Designing a minibinder against a bacterial SnoaL-like domain protein

The target is a bacterial SnoaL-like domain protein, or possibly one domain of it: MTEELTAFMQAYERANNSHVWANVAPMVAADATYWFTDGSYKGIEEIHQAVEATFEKLQDEVYKITELKWPVVSENVAVCTYKFSWQATIDGVKHSGGGRGTNVLEKQNNTWMIVHEHLSK

The starting binder has 93 residues: SDEEIAKMSDTQLLYPLVKYINELIAEAIDLPDEERKKILENGLEQLRKALEALKKKGLVSEKTAKQRMAGLRNWVEFNEEMIRLEKKRKAQQ

Backbone model:
Amino acid sequence: MTEELTAFMQAYERANNSHVWANVAPMVAADATYWFTDGSYKGIEEIHQAVEATFEKLQDEVYKITELKWPVVSENVAVCTYKFSWQATIDGVKHSGGGRGTNVLEKQNNTWMIVHEHLSK
Amino acid sequence: SDEEIAKMSDTQLLYPLVKYINELIAEAIDLPDEERKKILENGLEQLRKALEALKKKGLVSEKTAKQRMAGLRNWVEFNEEMIRLEKKRKAQQ
């Protein structure tokens, strides 16, 4: 169970690092909510726009998830916490950042989906 | 319809394709690995044909069609691996 869920979050990390929304979209529930430090996004359309804007802004972004923990695991619901960091070029200047993340996952049609993501410092 | 498709956002068009493939995965999950792979490859081929038809009608770009197919294939491959790991875990119980 946890091995499977850890692989999901590793695939999510890789999908985000591809900077292609089509790789991320299948992992996110249509009615998911994402709380970023810059705003709240409800539903897949708003999340798509927010994620795509990040891909356009952060050139050559490298995104890392570390210290992944699973405080809640059941057959069809899971909650993880983690540290995230990113490095990217913005307007020709290198930047980095990071924080903490919480994702709520639900198994829908026998596939895991992110139903909520909360990123903070 | 073609008019409805022309008005759809990328996400609005992508999610019916994701739903289709997820339903195939769910229907085939308990089948032997080789039989499931054939069903899912056939499903991906049907999606490729649908996207090619939309591309020929000018309703999606070549870039969009390629990206959606790559994403759908990556998703199928990921789920095949998860099913394999789950079967291994259950066999060890």

The target site includes helical residues E4, A7, F8 and A11, the stretch from V20 to A30, nearby I44, E45 and H48, and the strands and loop from K107 to M113. The starting binder has no reliable placement on the target. All structures here are computed, so read every effect on binding as a prediction rather than a measurement.

What happens when the binder takes I29K in helix 2 and W75F in helix 4? This candidate is predicted to bind more weakly than the start. It adds a charge and shrinks an aromatic side chain, but neither design docks reliably, so contacts cannot explain the loss.

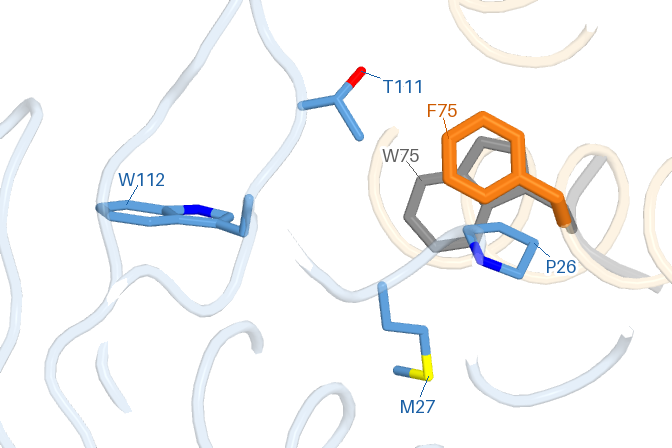
Binder W75F near target P26, M27, T111 and W112, with the old side chain gray, the new one orange and target residues blue. Dashes in these pictures mark polar contacts in a single prediction; the text follows the consensus of the predictions, so the two can differ.

How does the binder fare with S9G in a loop and I25L in helix 2? The pair is predicted to be damaging. Glycine removes a hydroxyl and may loosen the loop, while leucine shifts a side-chain branch. Without a settled pose, the cause stays open.

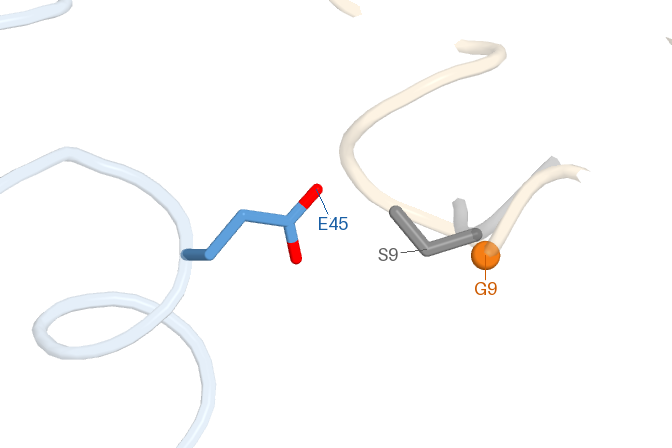
Binder S9G beside target E45.

What do Q12E and I29K do to the binder's helix 2? They are predicted to be tolerated, leaving binding about the same. The two new charges bring no defined placement, and the start remains the best design so far.

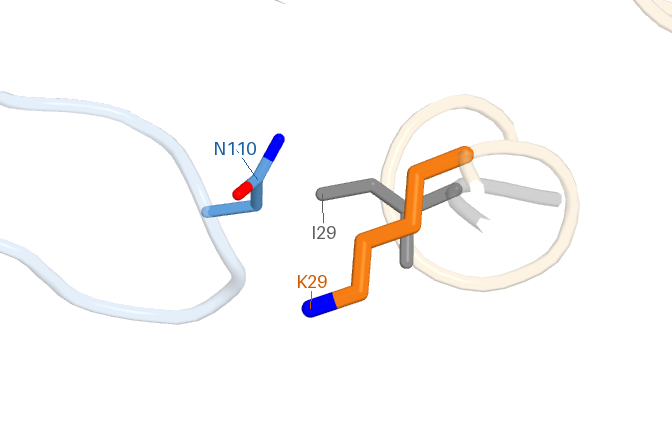
Binder I29K beside target N110.

What if that helix takes Y15N and A26L instead? The candidate is predicted to bind more weakly. An aromatic ring gives way to a small amide and an alanine gains bulk, but there are no dependable contacts to interpret.

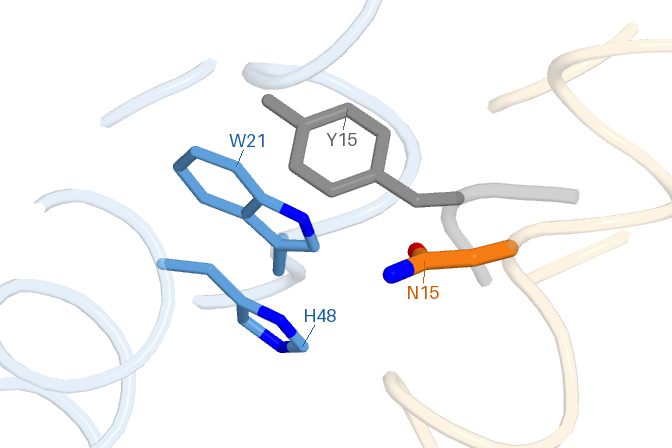
Binder Y15N near target W21 and H48, with the old binder laid onto the new pose.

How do binder mutations T11I in helix 2 and F78W in helix 4 compare with the start? Together they are predicted to be damaging. One removes a hydroxyl and the other enlarges a ring, and the docking remains too uncertain to suggest why that hurts.

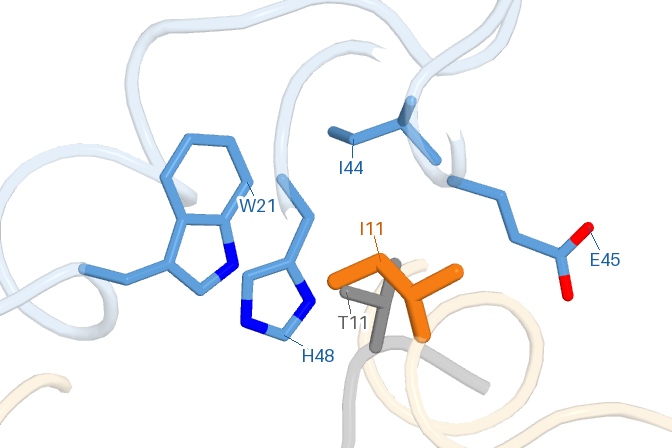
Binder T11I among target W21, I44, E45 and H48.

What follows from V18I and I29A in the binder's helix 2? This candidate is predicted to bind far more tightly and becomes the best design so far. A defined pose appears, with binder I18 resting against target A25 and P26 and binder A29 just grazing target N110. Isoleucine's extra carbon may fill out a nonpolar contact, and alanine may relieve crowding, but neither mutation is tested alone.

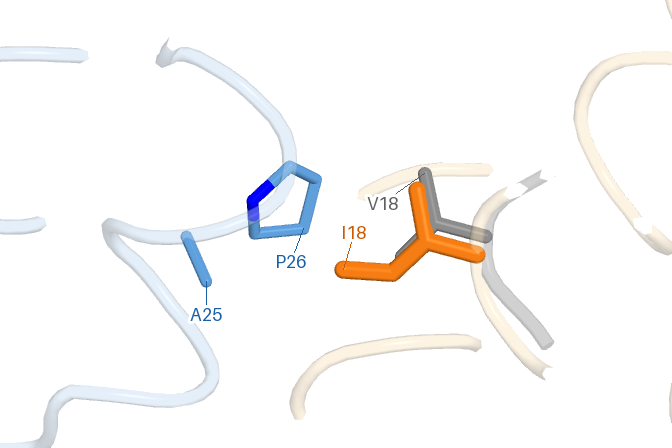
Binder V18I beside target A25 and P26.

With those two carried forward, what do G71Q and F78M in helix 4 do? They are predicted to be severely damaging, and the defined pose disappears. Binder G71 lies close to target A22 and N23, where glutamine may not fit. Binder F78 covers target A7, F8 and A11, a nonpolar patch that may suit a rigid ring better than flexible methionine.

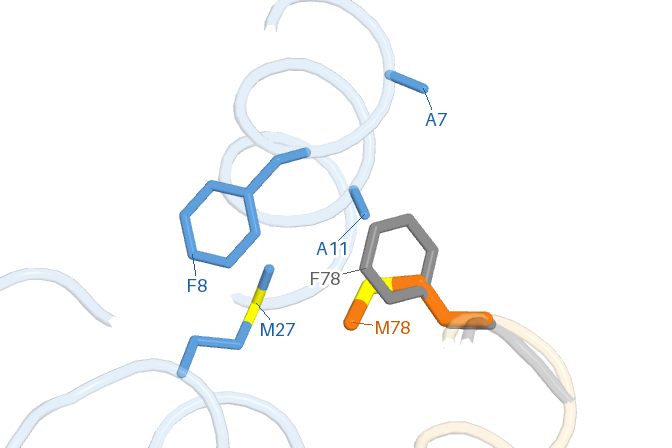
Binder F78M near target A7, F8, A11 and M27, with the variant laid onto the earlier pose.

What about Y15I in helix 2 with R89K in helix 4? The binder is predicted to bind far more weakly, with no reliable placement. Beforehand, its Y15 hydrogen-bonds to the backbone of target A25 and V28 and leans on A30 and I44, while its R89 contacts target M1 and forms a salt bridge with E4. Isoleucine's side chain cannot make those hydrogen bonds, and lysine keeps the charge with less reach, so either could contribute.

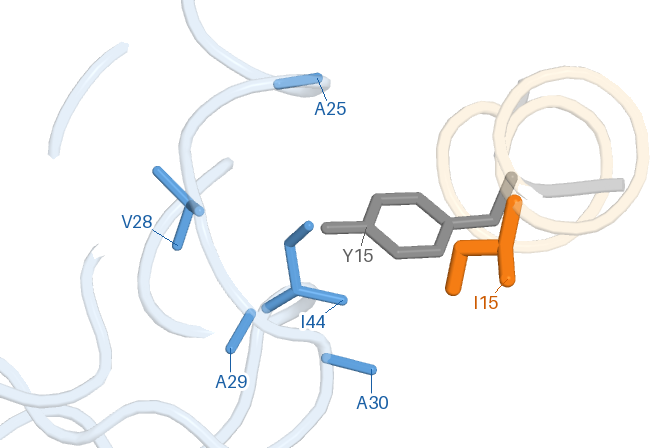
Binder Y15I among target A25, V28, A29, A30 and I44.

How does the binder respond to W75V and F78L in helix 4? The combination is predicted to be damaging, although a pose survives. Binder W75 spans target P26, M27 and T111, whereas valine reaches only P26. Binder L78 keeps target F8 and A11 but loses A7. Elsewhere, binder M82 gains target W112, but binder A26 leaves target N109 and binder E86 loses its salt bridge to target K107. The smaller side chains probably cover this surface less fully.

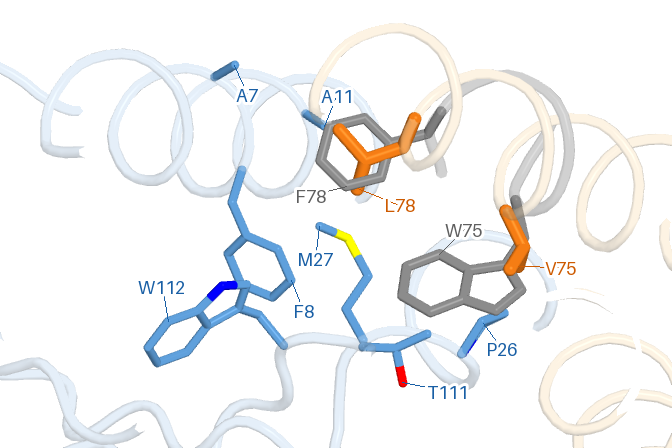
Binder W75V and F78L with target A7, F8, A11, P26, M27, T111 and W112.

What comes of pairing Y15K with F78M in the binder? This candidate is predicted to bind far more weakly and no longer docks reliably. Lysine would put a charge beside nonpolar target A30 and I44, and methionine again removes the ring from target F8. Both candidates containing F78M fare badly, but each carries another plausible cause.

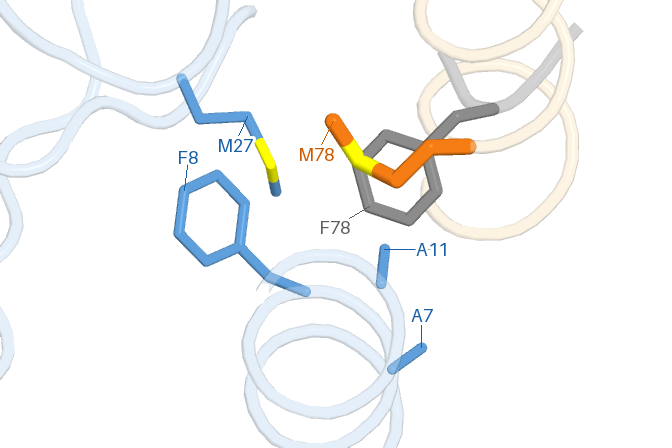
Binder F78M beside target A7, F8, A11 and M27.

What is the effect of Y20F in the binder's helix 2 and D33E in helix 3? They are predicted to be advantageous, and both join the best design so far. Neither position touches the target steadily, before or after. A salt bridge appears between binder K90 and target E75, so the benefit may be indirect, perhaps through a shift in the helices.

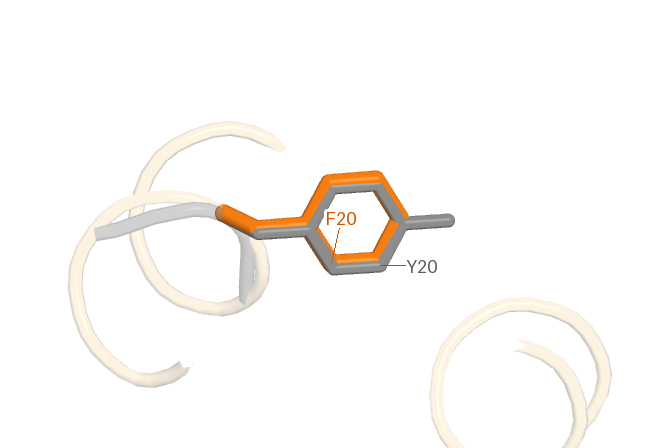
Binder Y20F, with no target residue close enough to draw.

Where do Y15W in helix 2 and L85V in helix 4 leave this updated binder? It is predicted to bind far more weakly, and its placement becomes uncertain. In the best design so far, binder Y15 sits against target A30, and binder L85 against target E3 and E4. Tryptophan is aromatic but bulkier and lacks the hydroxyl, while valine is shorter and less suited to a helix. Either change could disturb the fit.

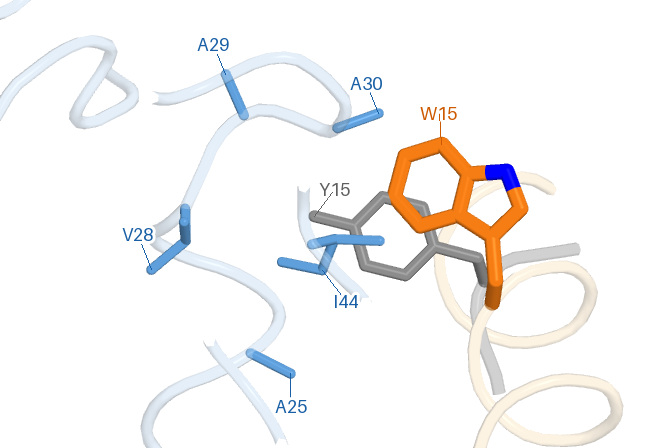
Binder Y15W among target A25, V28, A29, A30 and I44.

What happens with binder mutations D10N in helix 2 and E86R in helix 4? The pair is predicted to be severely damaging. Binder position 10 only brushes target H48 either way. Binder E86 forms a salt bridge with target K107, though it also lies near negatively charged E75. Arginine instead pairs with target E4 and hydrogen-bonds to N110, but brings positive charge close to K107. Binder M82 gains target A7, while binder I25, R89 and K90 lose their contacts with target T111, M1 and E75, respectively. The charge reversal seems the likelier cause, despite its new bonds.

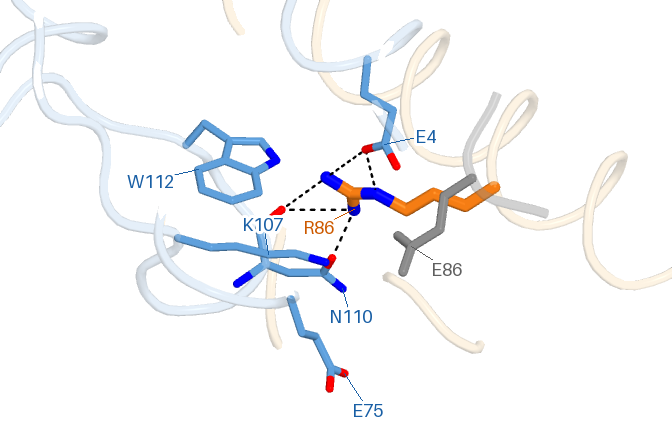
Binder E86R among target E4, E75, K107, N110 and W112.

How do P16I in helix 2 and R68A in helix 4 affect the binder? It is predicted to bind far more tightly, and both mutations are kept. Binder position 16 makes no steady target contact, and position 68 only skims target A22 in either form. Binder L14, however, now settles against target A25. Replacing proline may regularize helix 2, and removing arginine may ease the approach, though their shares cannot be separated.

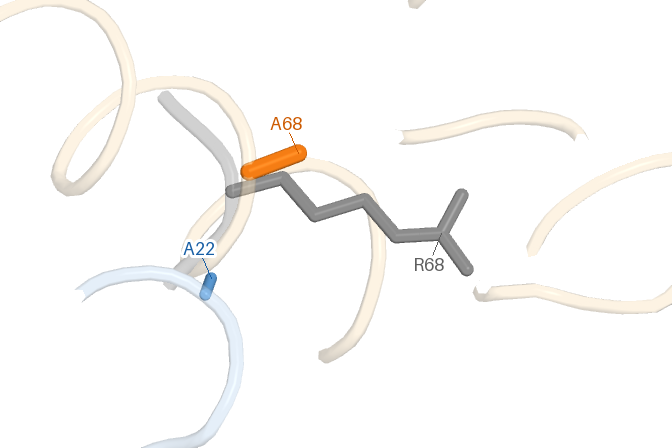
Binder R68A beside target A22.

What do Y15M in helix 2 and G71N in helix 4 do to that design? They are predicted to be severely damaging, leaving no dependable pose. Methionine cannot reproduce binder Y15's hydrogen bonds to the backbone of target A25 and V28. Asparagine adds bulk where binder G71 approaches target A22, N23 and P26. Lost bonding, crowding or both could be responsible.

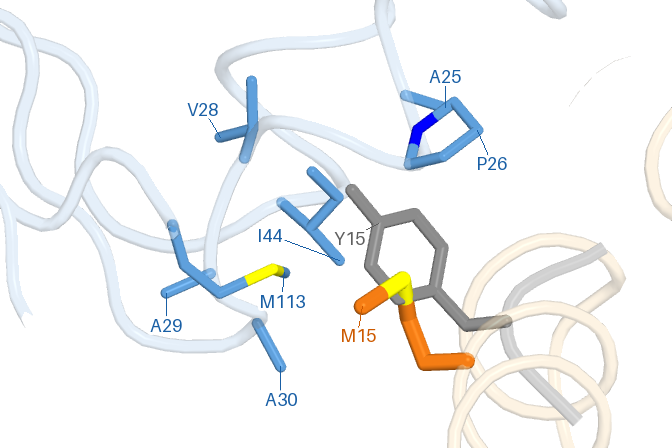
Binder Y15M among target A25, P26, V28, A29, A30, I44 and M113.

What results from N79H and L85A in the binder's helix 4? This candidate is predicted to bind far more weakly. Histidine makes fuller contact with target T111 than asparagine does, but binder I25 loses its own contact there. Alanine gives up binder L85's contact with target E4, binder M82 trades target E4 for A7, and binder E86 is no longer close to target E75. Lost packing around target E4 and T111 may outweigh the gains.

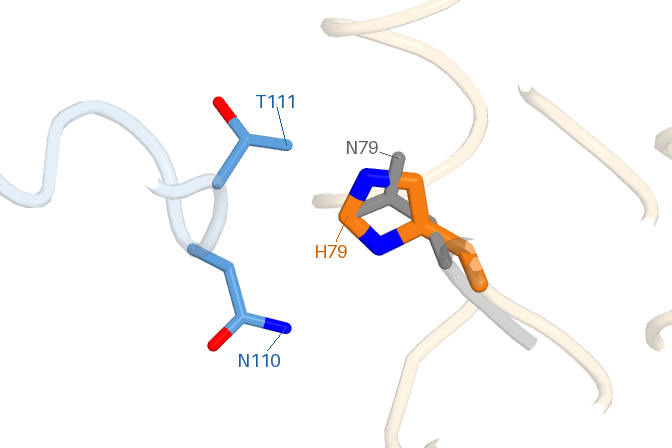
Binder N79H beside target N110 and T111.

The best design overall carries P16I, V18I, Y20F, I29A, D33E and R68A, and is predicted to bind far more tightly than the start, with a confidently modeled interface: SDEEIAKMSDTQLLYILIKFINELIAEAADLPEEERKKILENGLEQLRKALEALKKKGLVSEKTAKQAMAGLRNWVEFNEEMIRLEKKRKAQQ

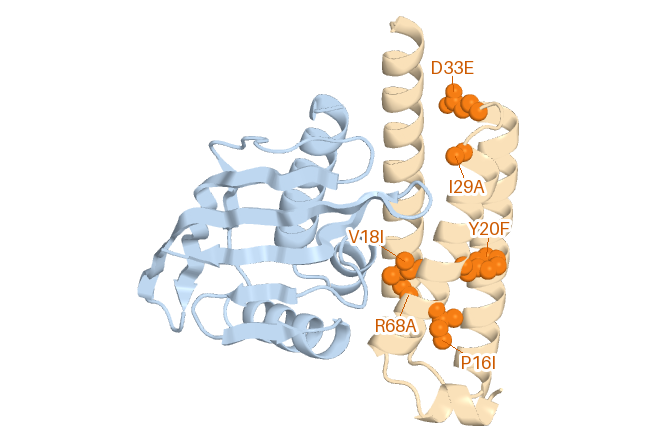
The whole complex, with the target pale blue, the binder pale orange and side chains that differ from the start shown as orange spheres.

Against this target, the predictions favor two helices with nonpolar contacts in the middle and polar ones toward the ends. On binder helix 2, L14 and I18 supply aliphatic packing around target A25, and Y15 offers both a ring and a hydroxyl that can reach the target backbone. Binder S9 and T11 add hydrogen bonds to target E45, W21 and H48, while binder I25 and A26 meet target T111 and N109.

On helix 4, the predictions favor aromatic W75 over target P26, M27 and T111, and aromatic F78 over target A7, F8 and A11. Binder M82 and L85 provide long nonpolar side chains beside target E4, and binder E86, R89 and K90 complement the charges of target K107, E4 and E75, respectively.

The models argue against replacing binder Y15, enlarging G71, shrinking W75, F78 or L85, reversing the charge of E86, or keeping proline at position 16. Because every candidate carries two mutations, each of these single-position preferences remains an inference.